Biochemist: The target is FMN-dependent NADH:quinone oxidoreductase from Bradyrhizobium sp.: MKLLHIDSSIAGVGSVTRELSAEIVALLKGADKSWNVIYRDLVAEPLSHLTGGYLAALQGAPADQAVQADVGAGLAVMEDFLAADVIVIGAPMYNFGVPSQLKAWIDRLAVPGKTFSYGEHGPVGLCKGKKVIVASARGGIFSAGSPLAALDHQENYLLSFFGFLGIAEISFVRAEGVALGPVVRAKAIAAAKEHAAKLAA

The starting nanobody, numbered sequentially, is: QVQLQESGGGLVQPGGSLRLSCAASGFLVSATELRWYRQAPGEEREFVAFISGGDGSTNYADSVKGRFTISRDNGKNTLYLQMNSLKPEDTAVYFCVAGFMPFIESWGQGTQVTVSS

Folding the sequences together gives this model.
């Protein structure tokens, strides 16, 4: 069983999503010792912005050394993603969406013939059977029923993107309000860890 | 630079056959998801056939299934559409299409196929 663990927070030791994603992975490993974990820190080792040259080279166009290196990085990302049975993603909300470093990783994943294909009725996802668990954090309160709920382009984007790839099982282990003071932050993290324990059981 | 150039269109009688070609440059047909679309006058573009860049698996629109065959020649970097048992309703401009990301595509200029008695 292969587990892909992705972190994308620009914060270091104090990051809520780094703490939660590590907790989720630890809980999964505690429940099943067969997990082989591949870890990728998208801040420590970022991917480049998507380019036209990259897309053409991925499809066999001649490419200079820099583009060839970028294709190699993208193929390594794809190899890890295709091999994974479960993907655990640390995803803080930045500016209502996903971190730019996470978006650069996402831009490597939607490849015709590998993760989706075209049929008579449009695109069809090829990644059935994978499970995604998102360690989701946000400074404010964005959950359903709150005044800012319509601004949650982070979880809605991730749901839509992985759904397009055919991934039906996506769960959000959420800590919100983490910028509203230390008591609210501690309570949000504790509740998220309790949720993670139930999800991993 | 990605380029797609269709050829092989023309006028044909009902029941006849044509083979369309799509010469590709700037990418490898063997590594690319490729499709044929068609557009009749006053109608929207219609999916015809696709071939996977990986394993070469194929799909066809119901209206052409059993009559049309998509294929490629990797040595010539060319995509084909063999069209048999042609009907007047197959009259259209036929486009080859290369897909790079969801909804990010390159289209050829098209070739006219006219089926008339």
């Amino acid at each position: 069983m292969k587990l892909l663990h992705i972190d994308s927070s620009i914060a270091g030791v104090g990051s809520v999503t780094r703490e939660l994603s590590a907790e989720i992975v630890a809980l999964l490993k505690g429940a099943d010792k067969s997990w082989n974990v591949i870890y990728r820190d998208l801040v420590a080792e970022p991917l480049s912005h998507l380019t036209g040259g990259y897309l053409a080279a991925l499809q066999g166009a001649p490419a200079d050394q820099a583009v060839q290196a970028d294709v190699g990085a993208g193929l390594a990302v794809m190899e890890d993603f295709l091999a994974a049975d479960v993907i655990v993603i640390g995803a803080p909300m930045y500016n209502f969406g996903v971190p730019s470093q996470l978006k650069a990783w996402i831009d490597r994943l939607a490849v015709p013939g590998k993760t989706f294909s075209y049929g008579e009725h449009g695109p069809v996802g090829l990644c059935k059977g994978k499970k995604v668990i998102v360690a989701s954090a946000r400074g404010g309160i964005f959950s359903a029923g709150s005044p800012l709920a319509a601004l949650d382009h982070q979880e809605n984007y991730l749901l839509s993107f992985f759904g397009f790839l055919g991934i039906a099982e996506i769960s959000f282990v959420r800590a919100e309000g983490v910028a509203l003071g230390p008591v609210v932050r501690a309570k949000a993290i504790a509740a998220a860890k309790e949720h993670a324990a139930k999800l991993a059981a | 630079q990605v380029q797609l150039q269709e050829s092989g269109g023309g006028l044909v009688q009902p029941g006849g056959s044509l083979r369309l070609s799509c010469a590709a440059s700037g990418f490898l047909v063997s590594a690319t998801e490729l499709r044929w679309y068609r557009q009749a006058p006053g109608e929207e573009r219609e999916f015809v056939a696709f071939i996977s860049g990986g394993d070469g698996s194929t799909n066809y629109a119901d209206s052409v299934k059993g009559r049309f065959t998509i294929s490629r020649d990797n040595g010539k970097n060319t995509l084909y559409l063999q069209m048999n048992s042609l009907k007047p309703e197959d009259t259209a401009v036929y486009f080859c299409v290369a897909g790079f990301m969801p909804f990010i595509e390159s289209w050829g200029q098209g070739t006219q196929v006219t089926v008339s008695s």

Structural biologist: Every structure and binding outcome here is predicted, not measured.

Biochemist: What do p.Gly26His, p.Ser52Arg and p.Pro102Ala together do to binding?

Structural biologist: Binder Gly26 grazes target Ala56 and Ala61, Ser52 grazes target Gly113, and CDR3's Pro102 nestles against target Ala110, Phe116 and Phe164. Predicted binding is greatly impaired. No reliable pose emerges; alanine may underfill that hydrophobic patch, though any of the three could be responsible.

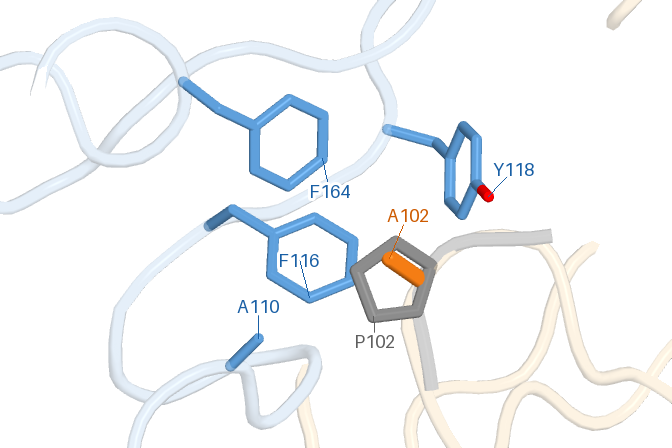
The p.Pro102Ala site, old side chain gray and new orange, with target Ala110, Phe116, Tyr118 and Phe164 in blue. Throughout, dashed lines are the polar contacts of just the one model drawn; only those that persist from model to model count as bonds in the text.

Biochemist: What happens to affinity with p.Glu33Leu and p.Glu105Arg?

Structural biologist: CDR1's Glu33 touches target Pro112 and Tyr118 and hydrogen-bonds to Ser117; CDR3's Glu105 only brushes that tyrosine. Predicted affinity falls sharply. The mutant finds no convincing pose, perhaps because leucine cannot supply that hydrogen bond.

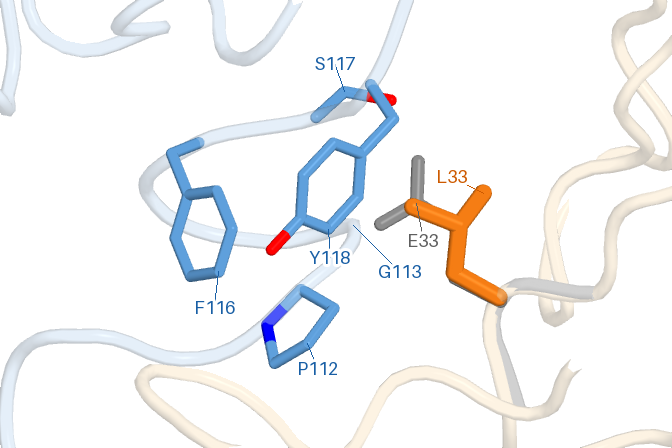
The p.Glu33Leu replacement, overlaid on the earlier pose, near target Pro112, Ser117 and Tyr118.

Biochemist: How do p.Phe27Leu, p.Phe50Val and p.Phe100Leu alter recognition?

Structural biologist: Binder Phe27 skims target Gln59, Phe100 rests against it, and Phe50 meets target Tyr118. Modelled recognition improves, making this the working design. The leucines keep those contacts, Val50 scarcely reaches the tyrosine, and binder Ala61 now meets target Glu120. Smaller side chains may let the nanobody settle differently.

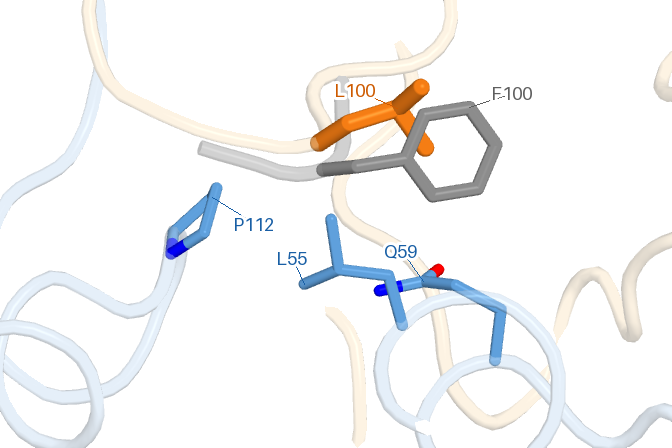
The p.Phe100Leu replacement beside target Leu55, Gln59 and Pro112.

Biochemist: Would skipping p.Leu28Arg mean missing a better binder?

Structural biologist: CDR1's Leu28 touches target Gly60 and hydrogen-bonds to Gln59, backbone to backbone. No, predicted binding is about the same, so leucine stays. Arginine preserves both contacts, probably because they depend on the main chain, and binder Phe103 additionally reaches target Phe164.

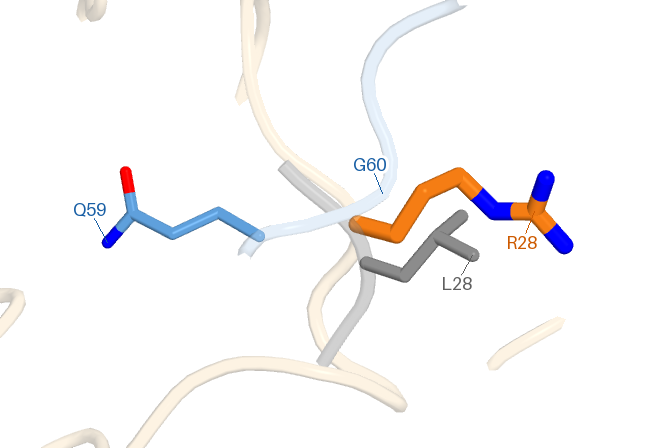
The p.Leu28Arg replacement beside target Gln59 and Gly60.

Biochemist: Is p.Leu28Asp with p.Gly99Leu favourable?

Structural biologist: Binder Leu28 makes that backbone bond, while CDR3's Gly99 lightly touches target Gln59 and Pro112. The pair is predicted to be highly unfavourable. There is no dependable pose; leucine may crowd the loop, or aspartate's charge may be unwelcome.

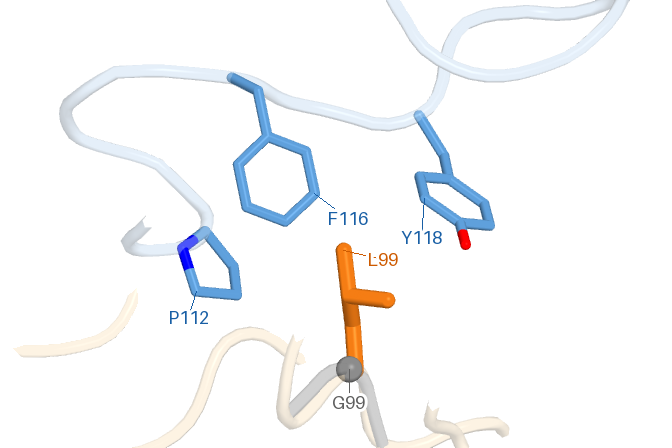
The p.Gly99Leu replacement near target Pro112, Phe116 and Tyr118.

Biochemist: Is p.Gly53Tyr deleterious or advantageous?

Structural biologist: CDR2's Gly53 has no consistent target contact. The replacement is computed to be advantageous and joins the working design. Tyr53 lies against target Lys114, although binder Thr32 stops resting on target Gln59. The ring plausibly covers lysine's long hydrocarbon stem, which glycine cannot reach.

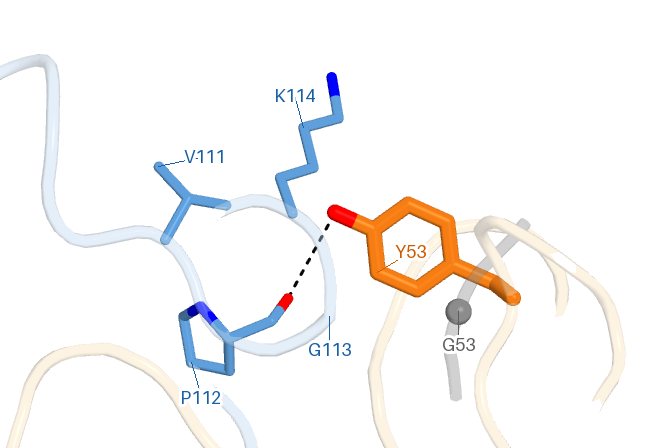
The p.Gly53Tyr replacement beside target Pro112, Gly113 and Lys114.

Biochemist: Explain what p.Leu28Tyr and p.Tyr53His do to binding.

Structural biologist: Binder Leu28 contacts target Gln59 and Gly60, and Tyr53 contacts target Lys114. Predicted binding is severely impaired. Both new residues keep those partners, so the contacts don't explain the loss.

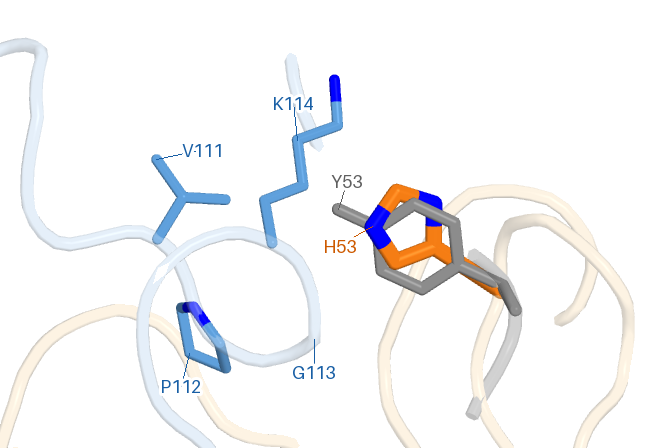
The p.Tyr53His replacement beside target Pro112, Gly113 and Lys114.

Biochemist: Tell me what p.Leu27Phe and p.Glu33Ile do to affinity.

Structural biologist: Binder Leu27 grazes target Gln59; Glu33 now hydrogen-bonds to target Ser117 and the Gly113 backbone. Expected affinity drops steeply. Phe27 remains peripheral. Ile33 touches target Pro112, Ser117 and Tyr118 but makes neither bond, and binder Phe103 loses its backbone bond to target Tyr118. Those missing bonds are the likely cost.

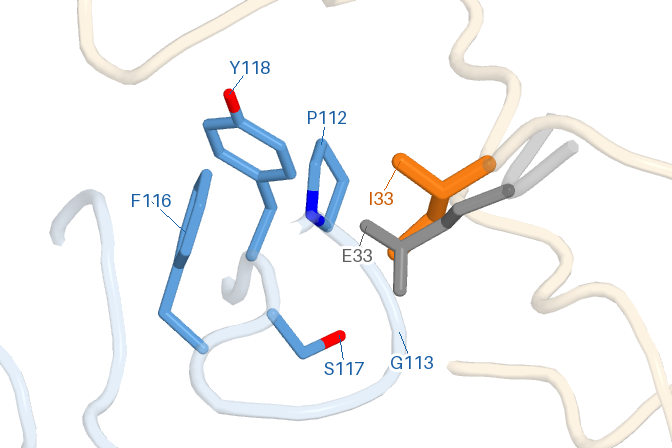
The p.Glu33Ile replacement among target Pro112, Gly113, Ser117 and Tyr118.

Biochemist: How does p.Leu100Trp alter recognition?

Structural biologist: CDR3's Leu100 leans on target Gln59. Predicted recognition is essentially unchanged, so the working design keeps leucine. Tryptophan also reaches Leu55 and Ala56 on the target helix, but wider contact brings no evident gain here.

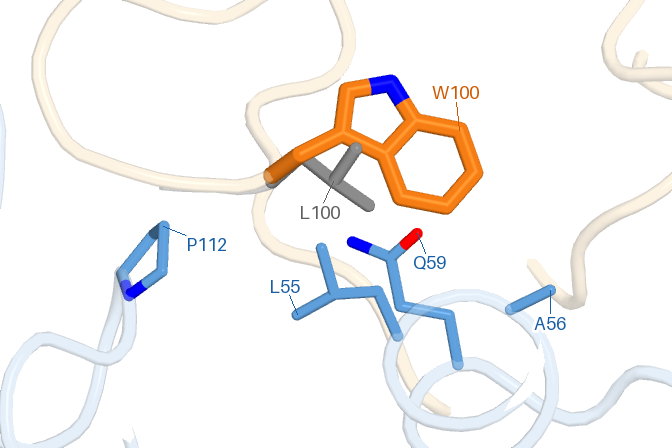
The p.Leu100Trp replacement beside target Leu55, Ala56 and Gln59.

Biochemist: Would omitting p.Phe103Leu mean overlooking an improvement?

Structural biologist: CDR3's Phe103 sits against target Pro123 and makes a backbone hydrogen bond with Tyr118. No, modelled binding declines. Leucine loses both interactions and merely brushes the tyrosine, suggesting that the ring holds the loop in position for bonding.

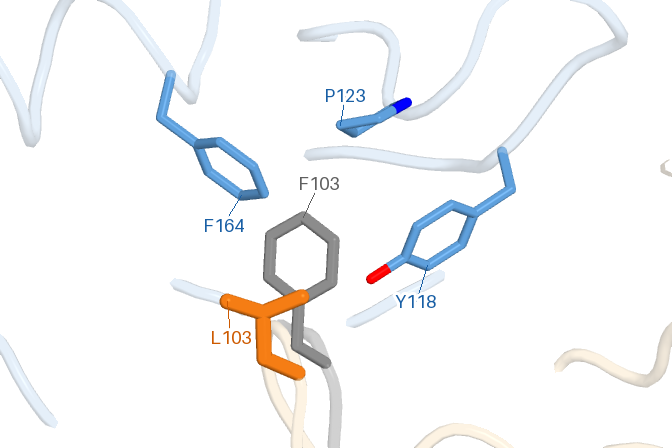
The p.Phe103Leu replacement near target Tyr118, Pro123 and Phe164.

Biochemist: Are p.Tyr53Phe and p.Phe103Thr favourable together?

Structural biologist: Binder Tyr53 meets target Lys114, and Phe103 engages target Tyr118 and Pro123. The prediction is unfavourable. Phe53 touches target Gly113 and Lys114, but Thr103 has no lasting contact. Binder Thr32 and Glu105 gain hydrogen bonds, while Gly99 loses a backbone bond to target Gln59. Removing the ring at 103 again seems costly.

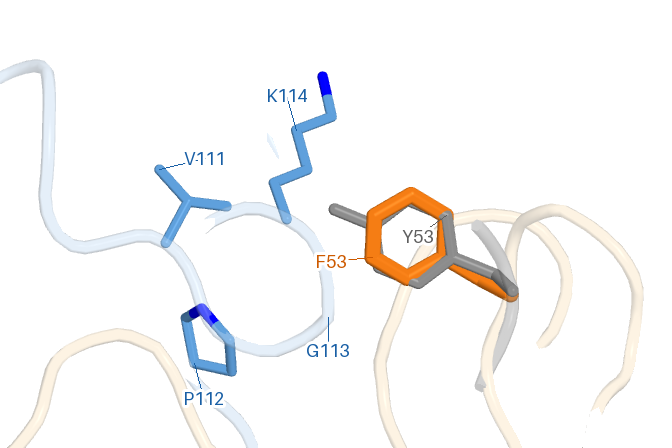
The p.Tyr53Phe replacement beside target Gly113 and Lys114.

Biochemist: Is combining p.Leu28Ile, p.Glu33Phe and p.Leu100Gln deleterious or advantageous?

Structural biologist: Binder Leu28 and Leu100 contact target Gln59, while Glu33 bonds to target Gly113 and Ser117. The mutant is predicted to be strongly deleterious. Ile28 and Gln100 retain their contacts, and Phe33 spreads across the target loop without hydrogen bonds. Binder Thr32 and Phe47 gain contacts, but Gly99 and Phe103 lose backbone bonds. Extra packing apparently cannot replace the polar interactions.

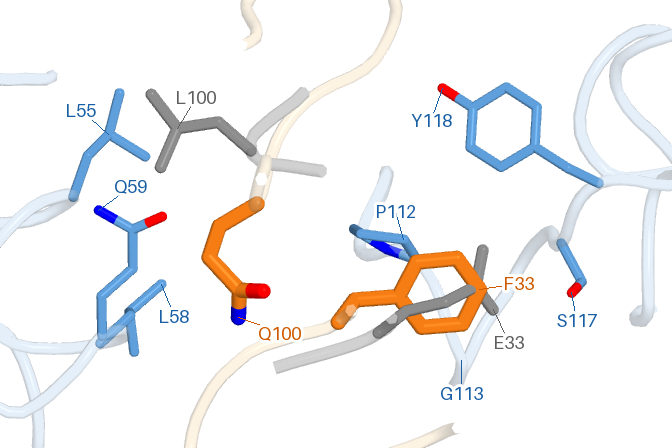
The p.Glu33Phe and p.Leu100Gln replacements near target Gln59, Pro112, Ser117 and Tyr118.

Biochemist: What do p.Gly26Thr, p.Glu33Tyr and p.Ser52Asp do to binding?

Structural biologist: Binder Gly26 skims target Ala61, Ser52 skims target Gly113, and Glu33 makes those same bonds. Computed binding suffers badly. No trustworthy pose forms, which fits the other mutants lacking Glu33, although none changes it alone.

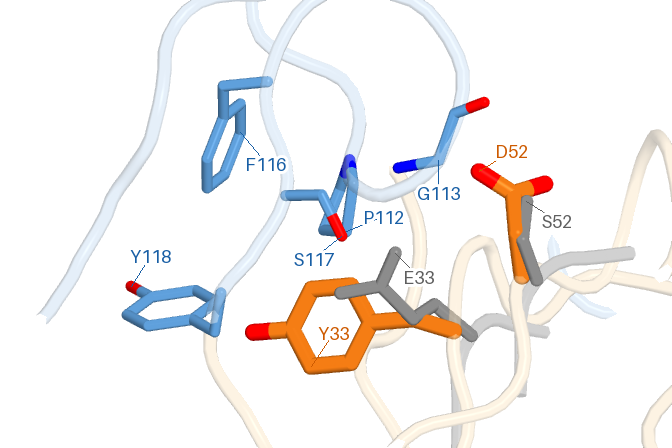
The p.Glu33Tyr and p.Ser52Asp replacements, overlaid on the earlier pose, near target Gly113, Ser117 and Tyr118.

Biochemist: Where do p.Leu27Phe, p.Val50Phe and p.Met101Gly take affinity?

Structural biologist: Binder Leu27 and Val50 make only glancing contacts, whereas CDR3's Met101 lies against target Leu50 and Leu55. Predicted affinity is much lower, with no credible pose. Both phenylalanines occur in the starting design, so I suspect the loss of methionine's hydrophobic contact.

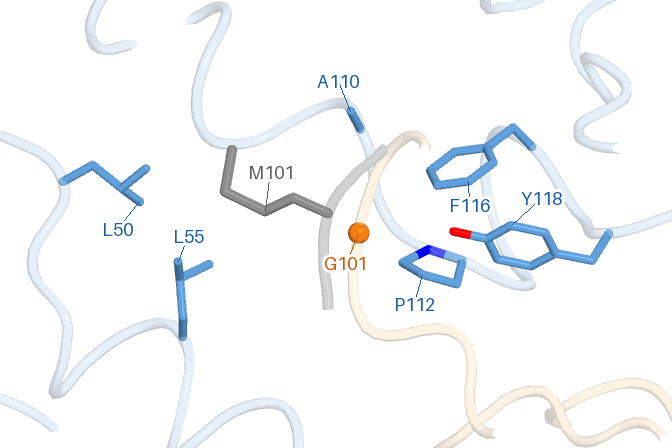
The p.Met101Gly replacement near target Leu50 and Leu55.

Biochemist: How do p.Gly54Leu and p.Leu100Trp affect recognition?

Structural biologist: CDR2's Gly54 has no regular target partner, and Leu100 touches target Gln59. Predicted recognition improves, and both replacements enter the working design. Leu54 meets target Lys114, Trp100 spans target Leu55, Ala56 and Gln59, and binder Thr32 rests on that glutamine again. Since tryptophan alone is neutral, Leu54 probably supplies the gain, by itself or in concert with it.

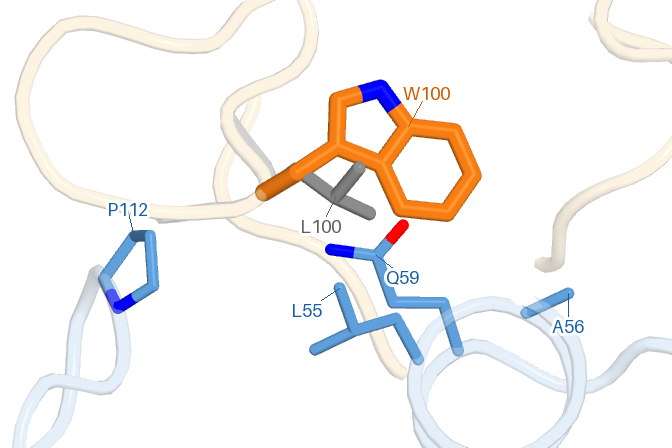
The p.Leu100Trp replacement against target Leu55, Ala56 and Gln59.

Biochemist: Would passing over p.Leu28Phe, p.Arg35Lys and p.Glu105Pro mean missing a better binder?

Structural biologist: Binder Leu28 contacts target Gln59 and Gly60; Arg35 presses on target Tyr118, which Glu105 brushes. No, expected binding declines markedly. Without a reliable pose the cause is unclear, though lysine lacks arginine's flat packing surface and proline could distort CDR3.

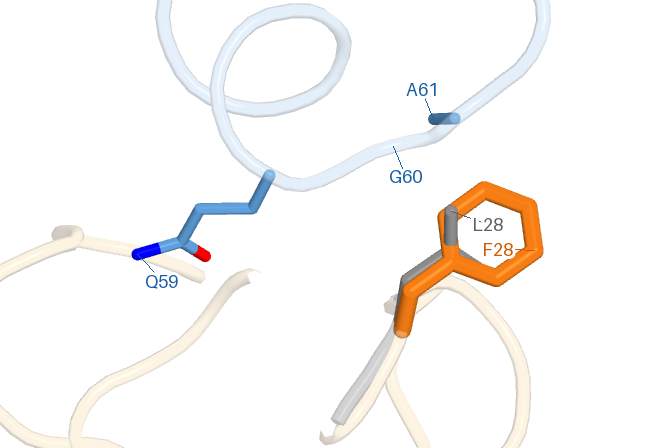
The p.Leu28Phe replacement, overlaid on the earlier pose, near target Gln59, Gly60 and Ala61.

Biochemist: Which design is best overall?

Structural biologist: The one carrying p.Phe27Leu, p.Phe50Val, p.Gly53Tyr, p.Gly54Leu and p.Phe100Trp, predicted to bind far better than the start, with a confidently modelled interface: QVQLQESGGGLVQPGGSLRLSCAASGLLVSATELRWYRQAPGEEREFVAVISYLDGSTNYADSVKGRFTISRDNGKNTLYLQMNSLKPEDTAVYFCVAGWMPFIESWGQGTQVTVSS

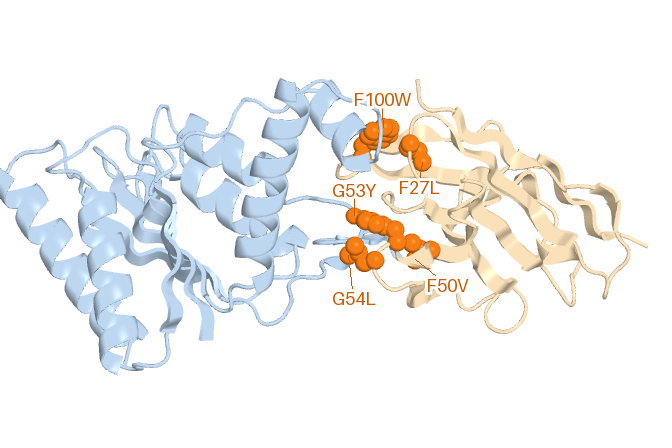
The final complex, target pale blue and binder pale orange, with side chains that differ from the start as orange spheres.

Biochemist: What does this target want from a binder?

Structural biologist: The predictions favour a hydrophobic CDR3: Met101 against target Leu50 and Leu55, Pro102 against target Ala110, Phe116 and Phe164, and aromatic Phe103 by target Tyr118 and Pro123. Binder position 100 accepts leucine or tryptophan. In CDR2, they favour Tyr53 and Leu54 covering target Lys114, with the tyrosine also bonding to target Pro112's backbone.

They also favour polar anchors: binder Glu33 bonding to target Ser117, and the backbones of Leu28 and Gly99 to target Gln59. Avoid trading binder Phe103 for a smaller side chain. Hydrophobic or aromatic residues at 33, bulk at 99 and truncation at 101 or 102 also look unfavourable, though that evidence comes only from combined replacements.